How single swaps play out for a nanobody on a PTS EIIA domain

The target is a PTS EIIA type-4 domain-containing protein from Lachnospiraceae, possibly just one domain of it: MTGIIVTGHGTFPEGILSAVSLVAGKPDNTEAVNFEMGQSSEDLKDSMAKAMESLEGDEILILADLVGGTPFNTAAALRKARTDKRIKVIAGVNMAAMVEAVFSRPMYGLDELAVALLAAGREGLRDLDALDSEEEAPEFEDGL
The binder is a nanobody (VHH), and this is the starting sequence: EVQLVESGGGLVQAGGSLRLSCVASGIGASLNFMAWYRQPPGNERDWVATIYRGKTLYADSVKGRFTVSRDNAKNTLYLQMNSLEPEDTATYYCWDVLKDIWGQGTLVTVSS

A model of the two together, with the target as the first chain:
């Protein structure tokens, strides 16, 4: 089962896993790695490496908050250094992507899981105005 | 508005089985993101299982003994509970995760 590391600024990683735990229980083989005020990039690198060692298996999905941020760049560097692991790094994670990841990873390999969670994350970021238009137009025309 | 009604609780001897039902009614009712929680007497609510788009996850304490299923034609979510033990005694609730709607609960008592 693919290991998951969630990383990002502040307590974003712990916060998103708290939400996941409410709806799906505490996920196995999953670690939160915060990047908090006062930490250096070297501190983050050490924390992420420790999280990786605590995970079972050699397939790892690292989910970061923002593309180009320190957590994302640290994950990219770790991926390059750890040739003994298959690592996917995905940024911009949200709750929709997290839910898809934890429910789909028992059935999917790393590449399929990445495709699924990217789709779920994109579909899960919605504008209410767009939803109102779609609901008004199609939902009730066929007597459903 | 969506409403959830649990049923199927009762008194059962240890080692026995029960099937709980959660009937969802109302416009917009959906079984795509549903959870079972339980509240043992005098304790906090504990997560039991969740179904999300046909995929299920279970708490460690119930894996292999409990199974979630659904009948979309009847808008009904099921919790099949096998090999029941006294620690499974609790009020069982279904929860529509997206709408944040809870059922009234159904009491399961497992006697030793």
């Amino acid at each position: 089962m693919t290991g998951i590391i969630v990383t990002g600024h502040g307590t974003f990683p712990e916060g998103i896993l708290s939400a996941v735990s409410l709806v799906a229980g505490k996920p196995d083989n999953t670690e939160a790695v915060n990047f908090e005020m006062g930490q250096s990039s070297e501190d983050l690198k050490d924390s992420m490496a420790k999280a990786m060692e605590s995970l079972e298996g050699d397939e790892i999905l690292i989910l970061a908050d923002l593309v180009g941020g320190t957590p994302f760049n640290t994950a990219a560097a770790l991926r390059k250094a750890r040739t003994d692991k298959r690592i996917k790094v995905i940024a911009g994670v949200n709750m929709a992507a997290m839910v898809e990841a934890v429910f789909s990873r028992p059935m999917y390999g790393l590449d399929e899981l990445a495709v699924a969670l990217l789709a779920a994350g994109r579909e899960g970021l919605r504008d209410l105005d767009a939803l109102d238009s779609e609901e008004e137009a199609p939902e009730f025309e066929d007597g459903l | 508005e969506v409403q959830l009604v649990e049923s199927g609780g009762g008194l059962v001897q240890a080692g026995g089985s029960l099937r709980l039902s959660c009937v969802a009614s109302g416009i917009g009712a959906s079984l795509n993101f549903m959870a079972w929680y339980r509240q043992p007497p005098g304790n906090e609510r504990d997560w039991v299982a969740t179904i999300y788009r046909g995929k299920t996850l279970y708490a460690d304490s119930v894996k292999g003994r409990f199974t979630v299923s659904r009948d979309n034609a009847k808008n009904t979510l099921y919790l099949q509970m096998n090999s029941l033990e006294p620690e499974d005694t609790a009020t069982y609730y279904c929860w529509d995760v997206l709408k944040d709607i809870w059922g009234q609960g159904t009491l399961v008592t497992v006697s030793s």

Numbering simply counts along each chain as shown, so the nanobody numbers are not Kabat or IMGT. Every structure and every verdict on binding below is computed from predicted models; nobody has measured any of it.

The site on the target is mostly two helical stretches, Ser21 to Ala24 and Val99 to Met107, plus the loop Gly25 to Asp28. It has a greasy middle (Val23, Val99, Val102, Phe103), with charges around it: Glu100 and Asp28 are negative, Arg105 is positive.

In the starting model, the binder's CDR2 covers much of this. Thr50 hydrogen-bonds to the backbone of target Val23 and packs against Val23 and Phe103. Tyr52 lies on Val99 and Phe103, Lys55 pairs with Glu100, and Leu57 sits against Val102 and Phe103. From CDR1, Phe33 touches Val23 and Val99. From CDR3, Trp95 covers Leu22 and Val23, while Val97 meets Val23. The framework helps too: Tyr37 hydrogen-bonds to the backbone of Leu22, Trp47 packs on Ala24 and Gly25, and Lys63 forms a salt bridge with Asp28. This is the first baseline.

The first mutant carries two CDR2 swaps, Ile51Glu and Leu57Tyr. Ile51 has no steady contact with the target, whereas Leu57 packs on target Val102 and Phe103. Together they are predicted to be very harmful, so the baseline stands. The model no longer places the binder with any confidence, leaving no new contacts to read. One swap adds a negative charge and the other a bulkier, more polar ring, but nothing here says which does the damage.

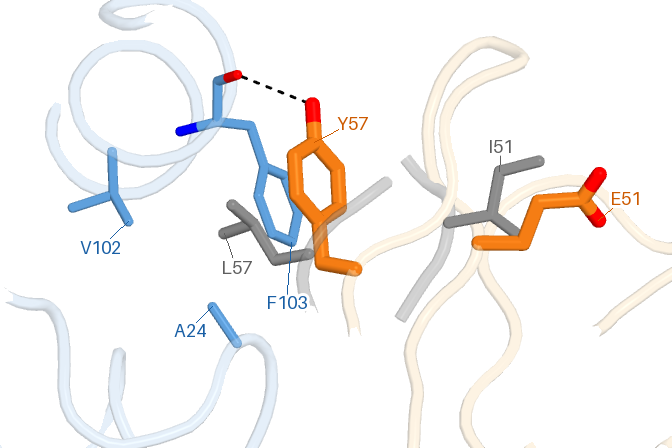
Close-up of Leu57Tyr and Ile51Glu, with the old side chains gray, the new ones orange and target residues Ala24, Val102 and Phe103 blue. These views use one predicted model apiece and draw its polar contacts as dashes; a bond that most other predictions lack is treated as absent in the text.

Next is Tyr52Glu, also in CDR2. Tyr52 rests its ring on target Val99 and Phe103. Computed binding goes down sharply and the baseline is kept. Again the binder has no reliable placement. A likely reason is that a negatively charged side chain is a poor partner for two hydrophobic residues.

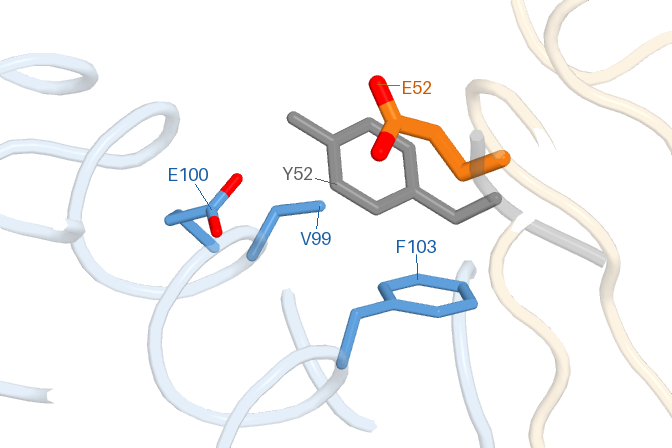
Close-up of Tyr52Glu with target residues Val99, Glu100 and Phe103.

Back at position 57, the next mutant is Leu57Arg. The leucine it replaces offers only hydrophobic contact with target Val102 and Phe103. This one is superior by the score, and it becomes the new baseline. Arg57 still packs on Val102 and Phe103, but also hydrogen-bonds to the backbone of Ala24, Gly25 and Lys26. Thr50 picks up contact with Ala24 as well. The arginine does sit near target Arg105, a like charge, yet its long chain with a polar end probably repays that by serving both the greasy patch and the loop.

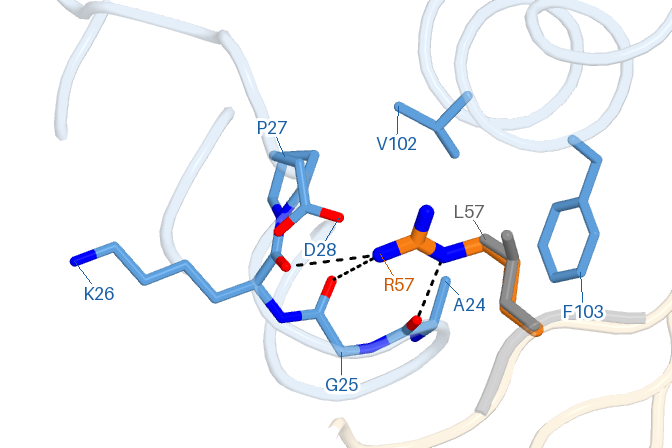
Close-up of Leu57Arg with target residues Ala24, Gly25, Lys26, Pro27, Asp28, Val102 and Phe103.

With Arg57 in place, try Lys55Ser. Lys55 makes a salt bridge with target Glu100, a hydrogen bond to Ser104, and contacts with Phe103 and Met107. The swap is predicted to be harmless: the score hardly moves, and the baseline stays as it is. Ser55 keeps only the Phe103 contact, and Arg57 is no longer listed close to Arg105. The contacts alone don't explain why losing so much costs so little; perhaps the salt bridge contributes less than it appears to.

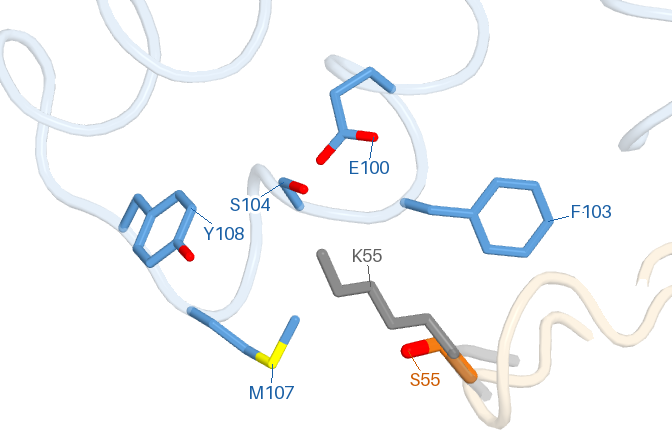
Close-up of Lys55Ser with target residues Glu100, Phe103, Ser104, Met107 and Tyr108.

The next mutant pairs Lys55Ile with Trp95Phe in CDR3. Lys55 has the contacts just described, and Trp95 covers target Leu22 and Val23. The pair is inferior by the score, so neither swap is carried forward. Ile55 holds on to Phe103 and Met107 but has no charge to offer Glu100. Phe95 has no steady contact at all. Elsewhere, Phe33 loses Val23, Thr50 loses Ala24, and Lys63 loses its salt bridge with Asp28. Phenylalanine is smaller than tryptophan, which may be why it fails to cover the same patch, but the two swaps can't be separated here.

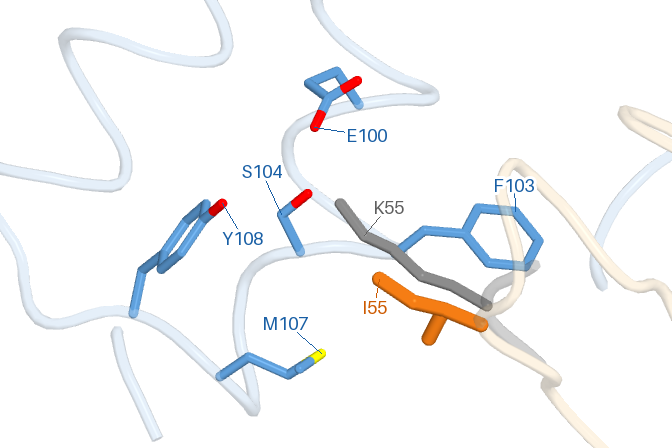
Close-up of Lys55Ile with target residues Glu100, Phe103, Ser104, Met107 and Tyr108.

Now CDR1, with Phe33Met. Phe33 packs on target Val23 and Val99. Computed binding stays about level, and the baseline keeps its phenylalanine. Met33 still touches Val23 and trades Val99 for Phe103. Both side chains are large and hydrophobic, which is probably enough at this spot.

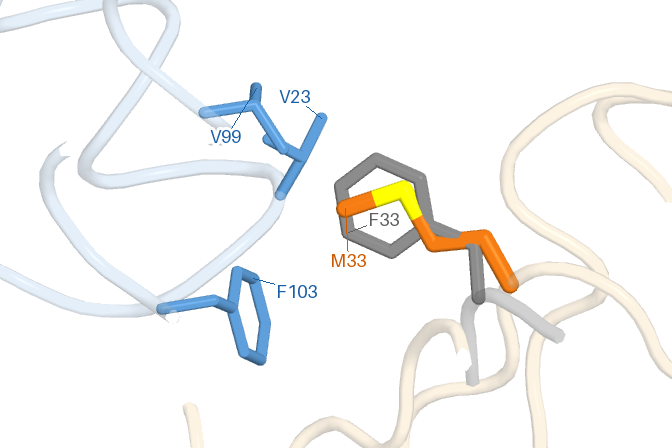
Close-up of Phe33Met with target residues Val23, Val99 and Phe103.

In CDR3, Val97Ala trims a side chain that packs on target Val23. Computed binding goes down, and the baseline keeps Val97. The alanine still touches Val23, so the contact isn't lost outright. Presumably the smaller side chain just buries less hydrophobic surface.

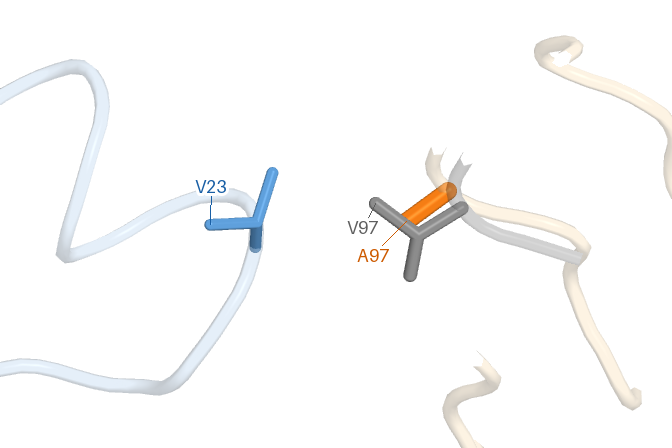
Close-up of Val97Ala with target residue Val23.

Tyr52Phe returns to the ring lying on target Val99 and Phe103 and removes only its hydroxyl. The swap is predicted to be harmless, with no real change in score, and the baseline keeps Tyr52. Phe52 makes the same two contacts, which suggests that the aromatic ring matters here and the hydroxyl doesn't.

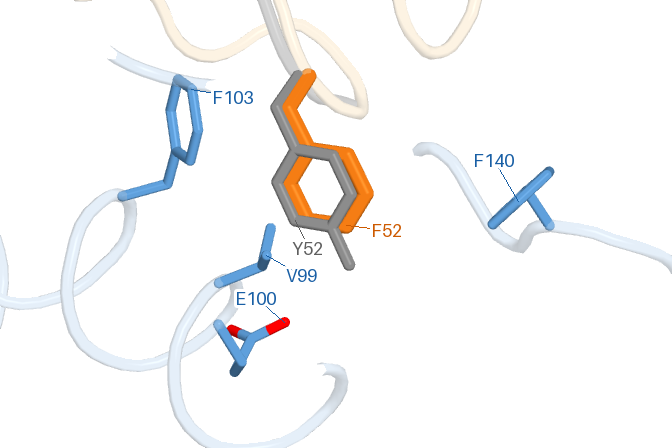
Close-up of Tyr52Phe with target residues Val99, Glu100, Phe103 and Phe140.

Arg57Gly takes away the side chain that hydrogen-bonds to the backbone of target Ala24, Gly25 and Lys26 and packs on Val102 and Phe103. It is far inferior by the score, so Arg57 stays. Gly57 has only a marginal contact with Phe103. Thr50 loses Ala24, and although Tyr52 gains a hydrogen bond to Glu100, that doesn't rescue the design. Glycine has no side chain to replace either the packing or the hydrogen bonds, which likely explains the drop.

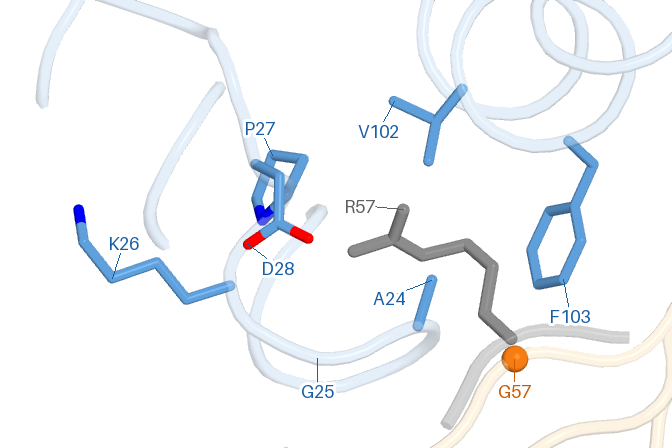
Close-up of Arg57Gly with target residues Ala24, Gly25, Lys26, Pro27, Asp28, Val102 and Phe103.

Tyr52Leu keeps position 52 hydrophobic but replaces the ring that spans target Val99 and Phe103. This is predicted to be very harmful, and the baseline is unchanged. Leu52 reaches only Phe103, the whole binder shifts in the model, and Phe33 loses Val99 too. Leucine is greasy but smaller and not aromatic, so it is probably a poor stand-in for a flat ring.

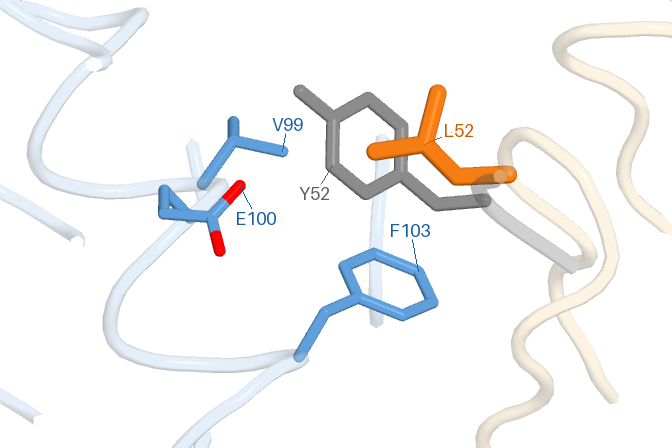
Close-up of Tyr52Leu with target residues Val99, Glu100 and Phe103.

A double mutant follows: Lys55Thr with Arg57Ser. Lys55 has its salt bridge to target Glu100 and its contacts with Phe103, Ser104 and Met107; Arg57 has its backbone hydrogen bonds and its packing on Val102 and Phe103. Computed binding goes down a long way, and both old residues stay. The model has no dependable placement for the binder. Two long side chains become short ones at once, so the loss of reach is a fair guess, though the pair doesn't show how the blame divides.

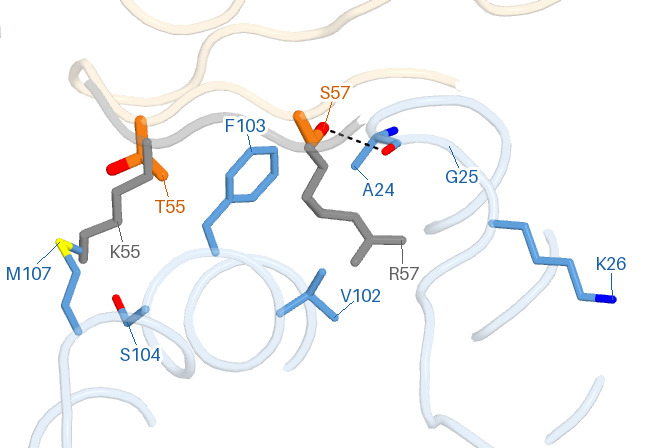
Close-up of Arg57Ser and Lys55Thr with target residues Ala24, Gly25, Lys26, Val102, Phe103, Ser104 and Met107.

Next comes Thr50Leu. Thr50 hydrogen-bonds through its side chain to the backbone of target Val23 and packs on Ala24 and Phe103. The mutant is far inferior by the score and the baseline holds. No trustworthy pose comes out. Leucine can't make that hydrogen bond, and it is also bulkier, so either could be behind the result.

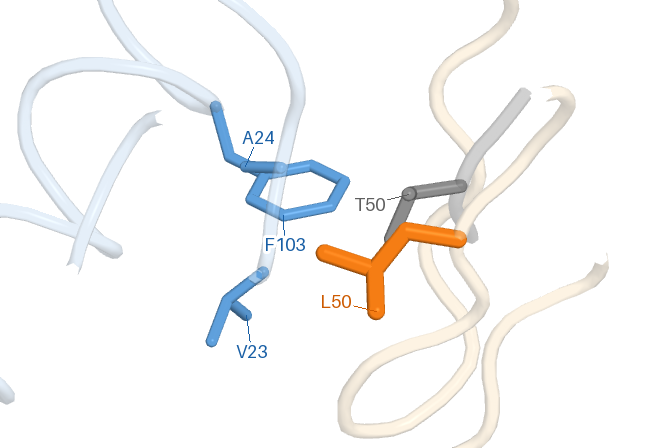
Close-up of Thr50Leu with target residues Val23, Ala24 and Phe103.

Thr50Val is a finer test of the same contacts, because valine is close to threonine in size but has no hydroxyl. It too is predicted to be very harmful, and Thr50 remains. Once more the model can't settle on a placement. With size nearly matched, the missing hydrogen bond to Val23 looks like the likelier cause.

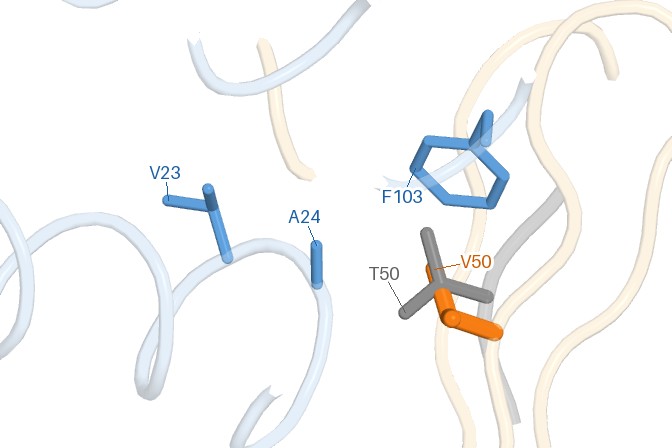
Close-up of Thr50Val with target residues Val23, Ala24 and Phe103.

Thr50Ser does the reverse: it keeps the hydroxyl and drops the methyl group from the residue touching target Val23, Ala24 and Phe103. Computed binding goes up, and Ser50 joins Arg57 in the new baseline. Ser50 keeps the hydrogen bond to the backbone of Val23 and the contact with Phe103 but gives up Ala24, while Phe33 gains Phe103. The smaller side chain may let its surroundings settle better.

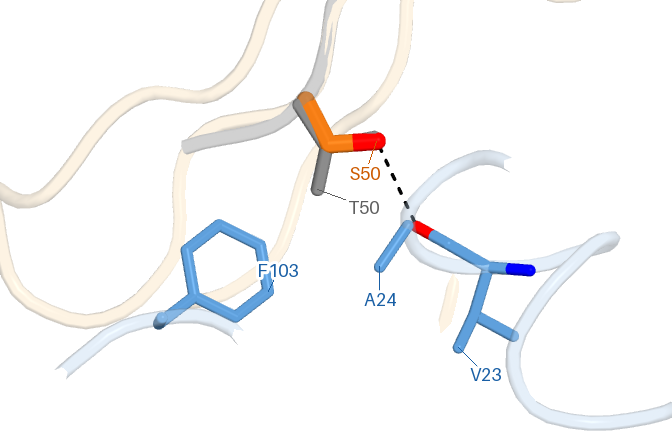
Close-up of Thr50Ser with target residues Val23, Ala24 and Phe103.

Another double mutant combines Lys55Met with Leu98Asp in CDR3. Lys55 still has its salt bridge with target Glu100, its hydrogen bond to Ser104 and its packing on Phe103 and Met107; Leu98 has no steady contact with the target. The pair is superior by the score, and both swaps enter the baseline. Met55 packs on Phe103, Ser104 and Met107, while Asp98 still touches nothing steadily. A long, flexible, hydrophobic side chain plausibly suits Phe103 and Met107, but the gain can't be assigned to either swap alone.

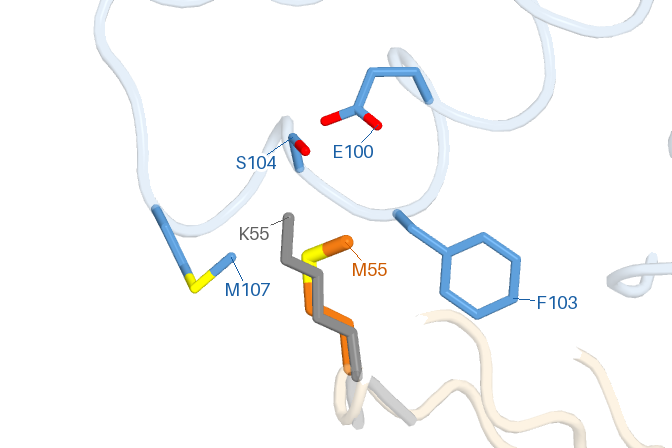
Close-up of Lys55Met with target residues Glu100, Phe103, Ser104 and Met107.

That mutant is the overall best, carrying Leu57Arg, Thr50Ser, Lys55Met and Leu98Asp: EVQLVESGGGLVQAGGSLRLSCVASGIGASLNFMAWYRQPPGNERDWVASIYRGMTRYADSVKGRFTVSRDNAKNTLYLQMNSLEPEDTATYYCWDVDKDIWGQGTLVTVSS

It scores far better than the start, with a confidently predicted interface. In this model, Arg53 forms a salt bridge with target Glu100, the residue Lys55 used to pair with.

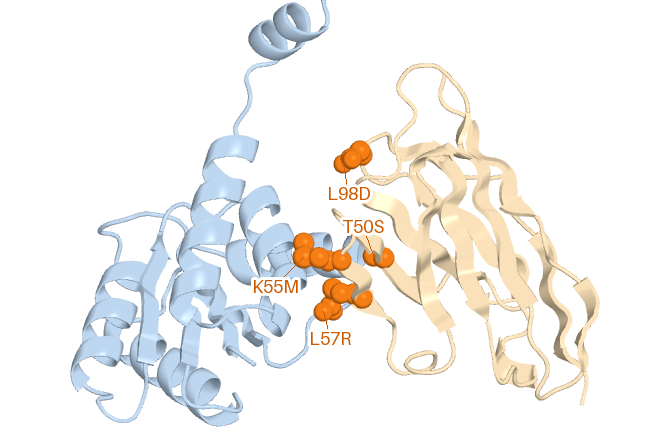
The whole final complex, with the target pale blue, the binder pale orange and the side chains that differ from the start shown as orange spheres.

So what does this target want from a binder, as far as the predictions go? They favor a small hydroxyl side chain at position 50, where serine beats threonine and both leucine and valine fail badly. Position 52 wants an aromatic ring on Val99 and Phe103: tyrosine and phenylalanine score alike, while leucine and glutamate do not hold up. Position 57 favors arginine, which reaches the backbone of Ala24 to Lys26 while packing on Val102 and Phe103; leucine is weaker and glycine much worse, and tyrosine and serine were only seen in failed pairs.

Position 55 is more tolerant. Serine matches lysine, and methionine appears in the best design, though only alongside Leu98Asp. Position 33 accepts a large hydrophobic residue, either phenylalanine or methionine. In CDR3, keep valine over alanine at 97, and keep Trp95 on Leu22 and Val23, with the caveat that its only swap came with another. Above all, avoid putting a negative charge on the Val99 and Phe103 patch, or losing the hydrogen bonds to the target's backbone at Val23 and along Ala24 to Lys26.